Student: The target is the transcription antitermination protein NusB from Rickettsia massiliae.

Target sequence: MSSNKINKKSIARIAAVQAIYQNILQNNDDMDDIMQNVLSFYQNNNSITDLPENLKISLSISHFKMLVKSVFENINKLDEIIDNHLTNDKDPAHMPILLRALLRVSICELLFCPTTPAKVVINEYTDIANDMLNEHEIGFVNSVLDKIAKEHTRLI

Starting minibinder: MSEIEREIKEEFARAVVRYLAKRLLKAYFVEGDDEAWEQFKEFLEKANPETVEIALEVLKMFKEMFQ

Predicted complex (target, then binder):
Amino acid sequence: MSSNKINKKSIARIAAVQAIYQNILQNNDDMDDIMQNVLSFYQNNNSITDLPENLKISLSISHFKMLVKSVFENINKLDEIIDNHLTNDKDPAHMPILLRALLRVSICELLFCPTTPAKVVINEYTDIANDMLNEHEIGFVNSVLDKIAKEHTRLI
Amino acid sequence: MSEIEREIKEEFARAVVRYLAKRLLKAYFVEGDDEAWEQFKEFLEKANPETVEIALEVLKMFKEMFQ
């Protein structure tokens, strides 16, 4: 498999969600440690590195680092946006960690990464949500990202 | 590596497997790339049992979509 079928930025997005998930779950704010740990996982012998040579994956290290750094730099703003989309009877502290991690990364790329078209961002993170979240959570992700894309006008 | 860290990594490894399977099957079913089907079969022949199970679930989704 050439890199034409496997998008290096798509893998970088999955890895970035992983990094932010680890940040939250482990209460680890050492960004460089987290990034090194995640990158080593994608490069070392594990279930995803045991793939056939023609399917060997690689990720865009620059895109991965950009996403993680941008989330850390904007984490309070990102959380405010996420929490403002919750209904009044839902406690932000009870949001599933994976959902929050995915929302932090996806909203961050949508708002702060001008080189990626908003439609591409929405499609990419919807695909990740479909693989990792339940039906209600997937719908919430789609609703939040669509609303932000319409308000941000960068689609134009 | 802690137990929590290992569980996180395994969950995301499964997500990567789903992504790979989806890309190959999309290339075959949507884009008409016959080589992608051969690559998917090779993937099934060489992957561990859990990875094969995940890939077959993705194949089932595509077959239902296009049949």
């Amino acid at each position: 498999m050439s890199s034409n079928k496997i998008n290096k930025k798509s893998i970088a997005r999955i890895a970035a969600v992983q990094a932010i998930y680890q940040n939250i779950l482990q209460n680890n704010d050492d960004m460089d440690d987290i990034m090194q740990n995640v990158l080593s996982f994608y490069q070392n012998n594990n279930s995803i590195t045991d793939l056939p040579e023609n399917l060997k994956i690689s990720l865009s290290i620059s895109h991965f680092k950009m996403l993680v750094k941008s989330v850390f730099e904007n984490i309070n703003k990102l959380d405010e946006i996420i929490d403002n989309h919750l209904t009044n009877d839902k406690d932000p502290a009870h949001m599933p960690i994976l959902l929050r991690a995915l929302l932090r990364v996806s909203i961050c790329e949508l708002l702060f990464c001008p080189t990626t078209p908003a439609k591409v961002v929405i499609n990419e993170y919807t695909d990740i949500a479909n693989d990792m979240l339940n039906e209600h959570e997937i719908g919430f992700v789609n609703s939040v990202l669509d609303k932000i894309a319409k308000e941000h006008t960068r689609l134009i | 590596m802690s137990e929590i860290e290992r569980e996180i990594k395994e969950e995301f490894a499964r997500a990567v497997v789903r992504y790979l399977a989806k890309r190959l099957l999309k290339a075959y079913f949507v884009e008409g790339d016959d080589e992608a089907w051969e690559q998917f079969k090779e993937f099934l022949e060489k992957a561990n049992p859990e990875t094969v199970e995940i890939a077959l679930e993705v194949l089932k989704m595509f077959k239902e979509m296009f049949q």

All structures and binding outcomes discussed here are computed predictions, not measurements.

Is the candidate with I8M, E11V and Q39W an improvement or a regression?

Tutor: Neither; it is predicted to perform on par with the start, which remains the parent. Binder position 8 trades the target's L25 for Q18, position 11 moves from the target's M132 to L98, and W39 settles against the target's M1, K5 and L55. The extra hydrophobic surface brings no apparent net gain.

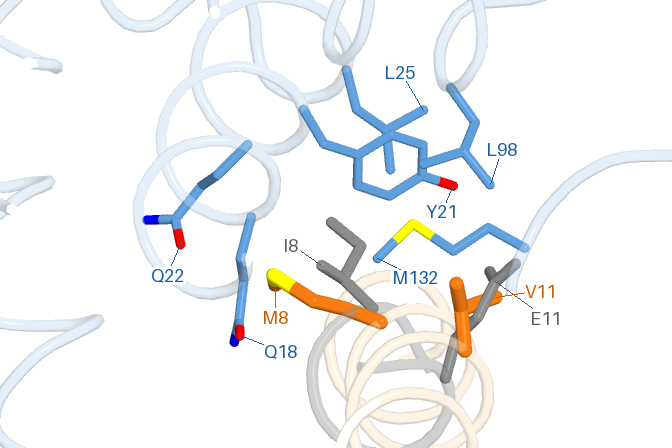
I8M and E11V near target Q18, Y21, L25, L98 and M132, with old side chains gray, new ones orange and target residues blue. In every panel, a dashed line is a polar contact in that particular model; a bond that most other predictions lack is treated as absent in the text.

Student: Is R23Q harmful or helpful?

Tutor: Helpful, the predictions suggest, so this candidate becomes the parent. Arginine hydrogen-bonds to the backbone of the target's K5 and rests against I6; glutamine loses that bond but lies against both residues. Removing a positive charge beside a lysine may relieve repulsion.

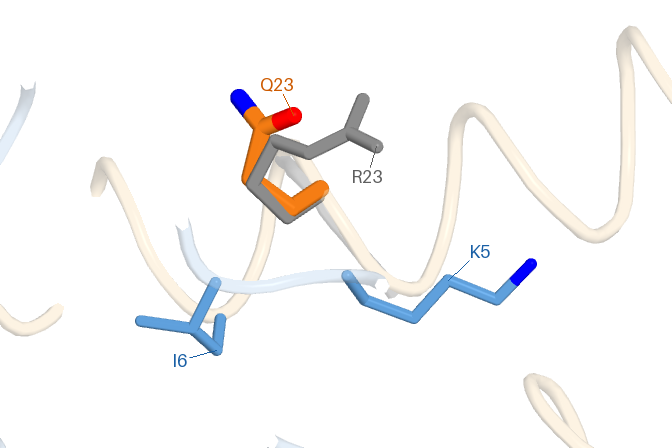
R23Q beside target K5 and I6.

Student: Do A13G and N48S make a weaker binder?

Tutor: Yes, a weaker one in the predictions, so the parent stays. S48 gains hydrogen bonds to the target's D50, but G13 loses alanine's snug contact with the target's I48. Glycine also tends to destabilize helices, making it the likelier culprit, though the mutations come together.

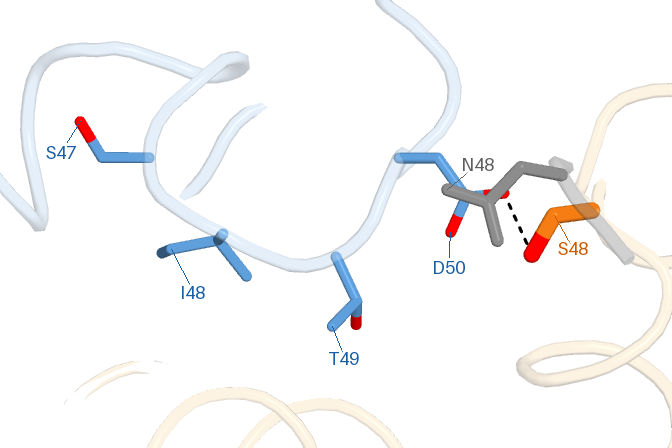
N48S beside target S47, I48, T49 and D50.

Student: Do E5H, I8V and A47R improve binding, or are they a liability?

Tutor: Neither; they are modelled as neutral and are not kept. Position 5 swaps a hydrogen bond with the target's N37 for one with Q26. The smaller V8 retains the target's Y21 but loses Q22 and L25, while R47 finds no lasting partner. Gains and losses may cancel.

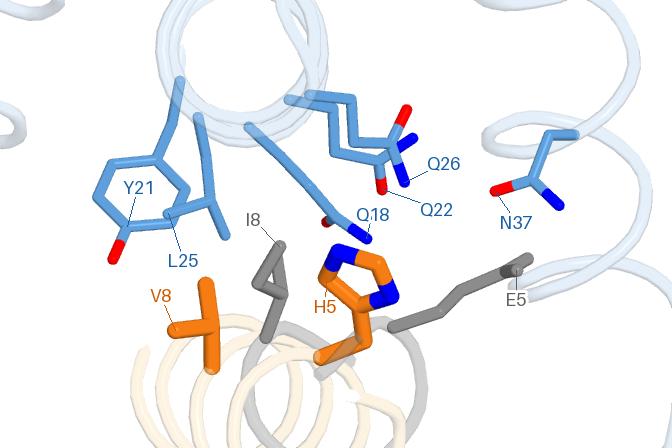
E5H and I8V near target Y21, Q22, L25, Q26 and N37.

Student: Is R14A with N48S a step forward or back?

Tutor: Neither; predicted binding matches the parent, which stays. Position 14 makes no consistent target contact with either side chain, so its arginine seems dispensable here. This time S48 only grazes the target's D50.

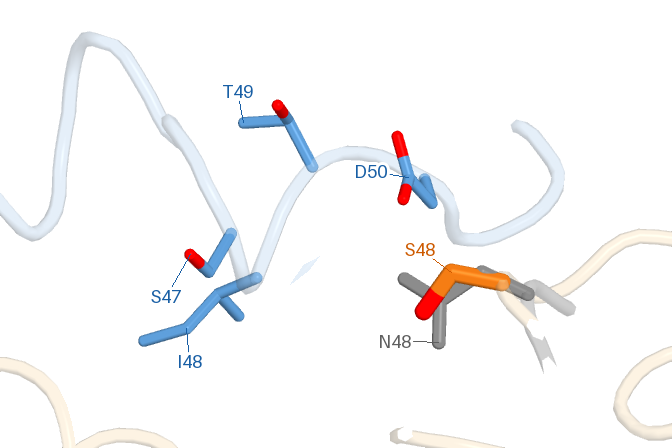
N48S near the target loop from S47 to D50.

Student: Does Q39V hurt or help?

Tutor: Neither, by the predictions, so glutamine stays. Valine sits more firmly against the target's M1, S2, N54 and L55, but the binder's Y19 and E42 lose hydrogen bonds to the target's S10 and N54, perhaps offsetting that.

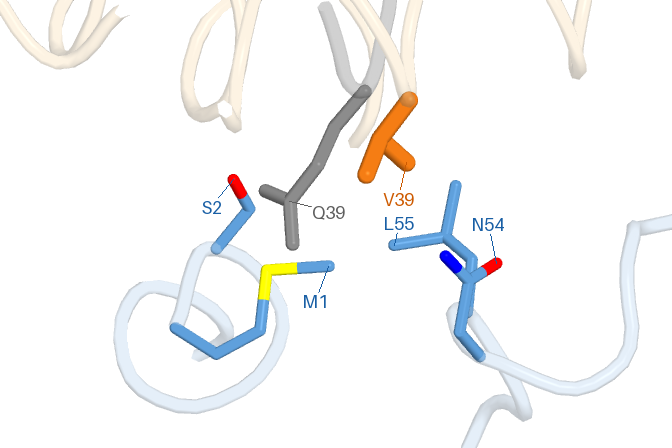
Q39V among target M1, S2, N54 and L55.

Student: Would K9N with T51A weaken the binder?

Tutor: No, it is predicted to be stronger, in fact, and becomes the parent. N9 keeps lysine's contact with the target's F41 and adds hydrogen bonds to Q18 and Q22. A51 brushes the target's I48 and L51, where threonine had no stable contact. An amide can both donate and accept hydrogen bonds, which plausibly suits those glutamines, but neither mutation is tested alone.

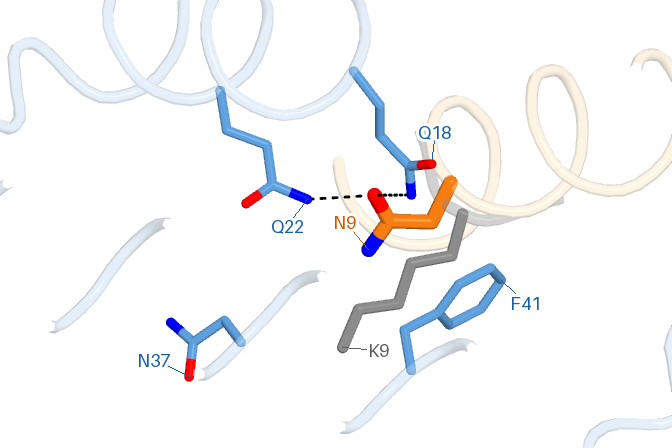
K9N near target Q18, Q22, N37 and F41.

Student: Are R18H and Q39S an asset or a liability?

Tutor: Neither; the computed effect is neutral, and the parent stays. Histidine replaces arginine's salt bridge to the target's D131 with a hydrogen bond, possibly an adequate substitute. The shorter S39 loses glutamine's hydrogen bond to the backbone of the target's S2.

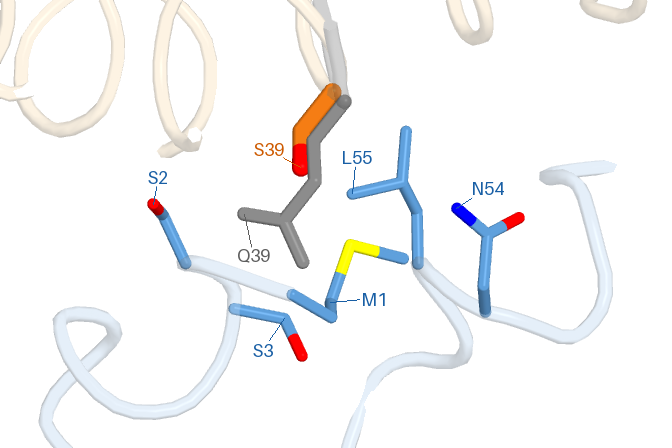
Q39S near target M1, S2, S3 and L55.

Student: Is Q23E an improvement or a regression over the parent?

Tutor: Neither; it is expected to bind about equally, so Q23 stays. Both side chains lean on the target's I6. That fits the idea that shedding arginine matters more here than choosing between a neutral and an acidic replacement.

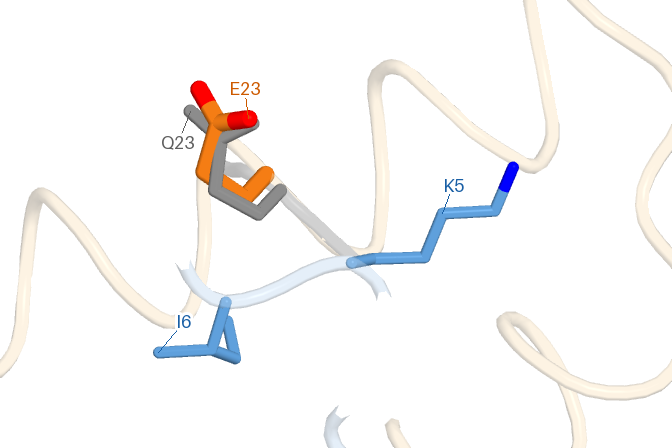
Q23E beside target K5 and I6.

Student: Is E42F harmful or helpful?

Tutor: Harmful, according to the predictions, so it is dropped. Phenylalanine gives up a hydrogen bond to the target's N54 to lie against M1 and P52, while the binder's K46 loses its own contact with that proline. The bulky ring may displace a useful neighbor.

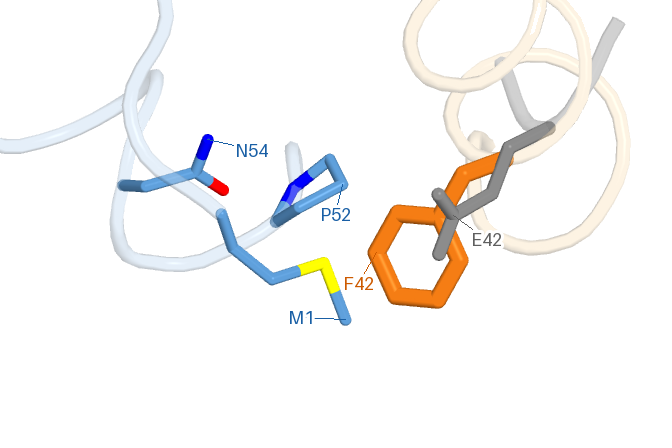
E42F near target M1, P52 and N54.

Student: Might L20V, E42D and N48S make this a weaker binder?

Tutor: Not weaker; it is modelled as stronger and becomes the parent. V20 keeps leucine's contact with the target's I6. S48 preserves a hydrogen bond to the backbone of the target's S47 and adds a backbone-to-backbone bond with D50. That may secure the loop, although the earlier candidates containing N48S bring no gain, and no mutation can be credited alone. D42 loses the bond to the target's N54, suggesting that this loss alone does not explain E42F.

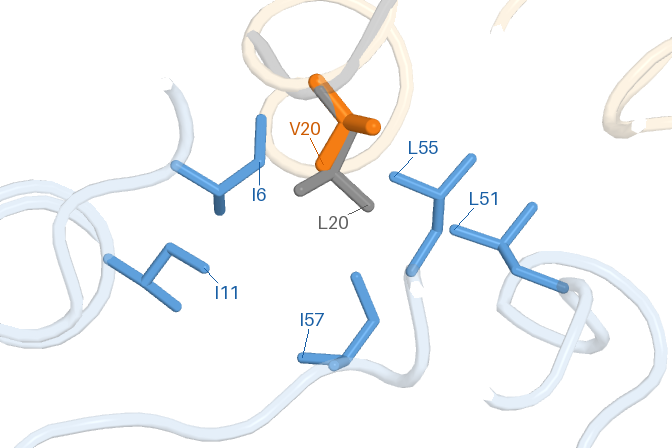
L20V among target I6, I11, L51, L55 and I57.

Student: Does Q39L improve binding, or is it a liability?

Tutor: Neither; it is neutral in the predictions and is not kept. Leucine exchanges a hydrogen bond with the target's S3 for contact with M1 and K5. That lysine also switches its salt bridge from the binder's E31 to E35, so contacts seem merely rearranged.

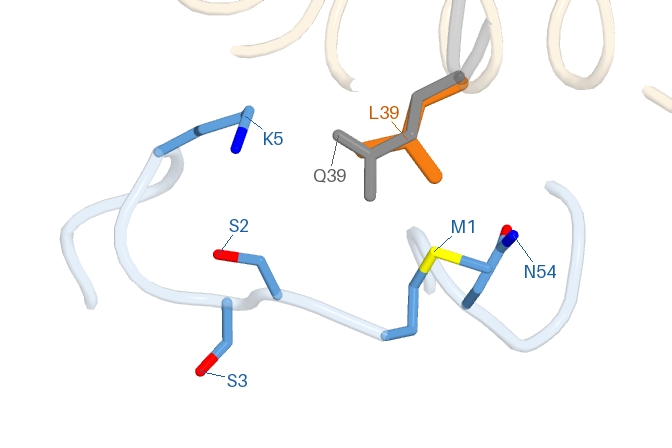
Q39L near target M1, S2, S3 and K5.

Student: Are N9L, A15Y and K46F together an advance or a regression?

Tutor: A large predicted regression, so the parent stays. L9 still meets the target's F41, but its side chain cannot hydrogen-bond to Q18 and Q22. Y15 puts a large ring against the target's D131 and M132, where alanine met only the methionine. F46 loses the target's P52 and just skims D50. Unpaired polar groups and crowding could both contribute, but the blame cannot be divided.

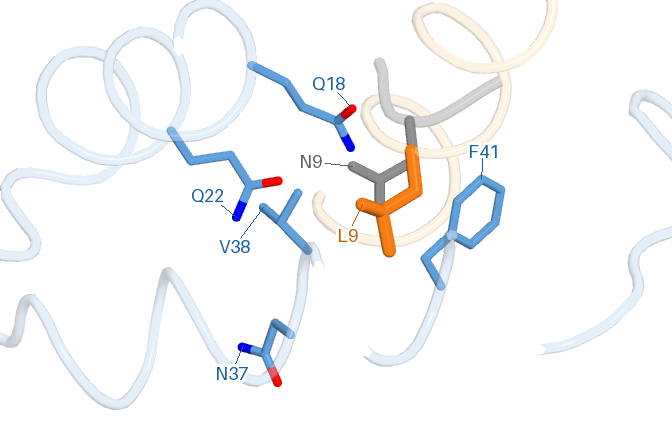
N9L near target Q18, Q22 and F41.

Student: Do Y19F, D42L and F43M help or harm?

Tutor: Neither, as far as the predictions show, so they are not kept. F19 stays against the target's S10, I11 and I14 but loses I6 and the hydrogen bonds to N7 and S10. L42 rests on the target's P52, and M43 preserves phenylalanine's contacts with the target's L51 and L55. At position 19, the ring may matter more than the hydroxyl.

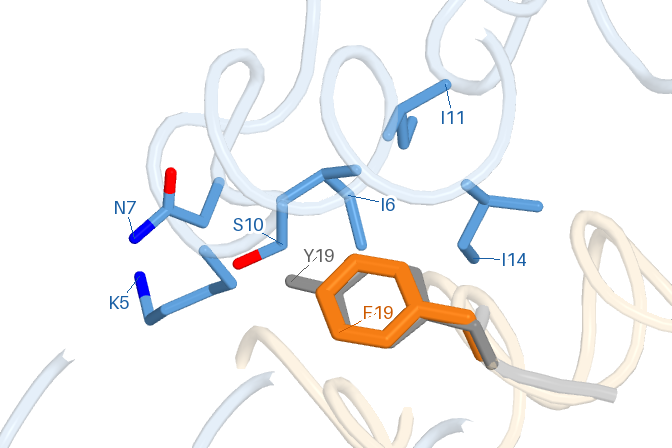
Y19F among target I6, N7, S10, I11 and I14.

Student: Which design comes out best overall?

Tutor: The one carrying K9N, L20V, R23Q, E42D, N48S and T51A. It is predicted to bind far better than the start, with a confidently modelled interface.

Its sequence: MSEIEREINEEFARAVVRYVAKQLLKAYFVEGDDEAWEQFKDFLEKASPEAVEIALEVLKMFKEMFQ

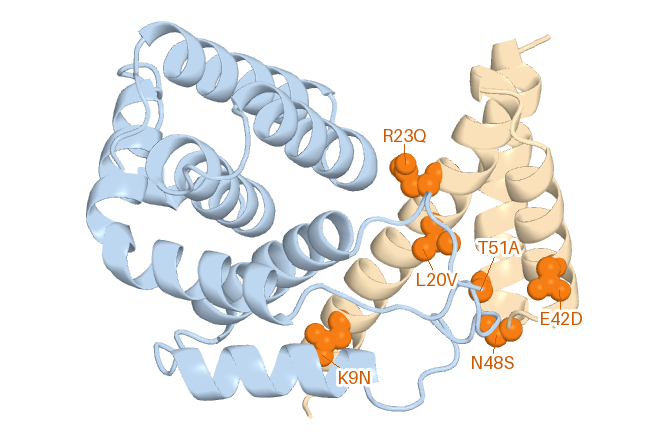
The final complex, with the target pale blue, the binder pale orange and side chains that differ from the start as orange spheres.

Student: What does this target want from a binder?

Tutor: The predictions favor a first helix with a hydrophobic face: binder F12 against target V17, Y21, L98 and M132, and binder V16 and Y19 against target I11 and I14. On the second helix, a hydrophobic side chain at 43 covers target L51 and L55.

Around that core, they favor glutamine or glutamate over arginine at 23, beside target K5. The best design also pairs binder R18 and K22 with target D131, binder N9 with target Q18 and Q22, and binder S48 with the backbone of target S47 and D50, though support for N9 and S48 comes from combined mutations. Position 39 accepts varied side chains without evident gain.

The predictions argue against phenylalanine at 42 and, less certainly, glycine at 13. They most strongly disfavor combining leucine at 9 with aromatic rings at 15 and 46.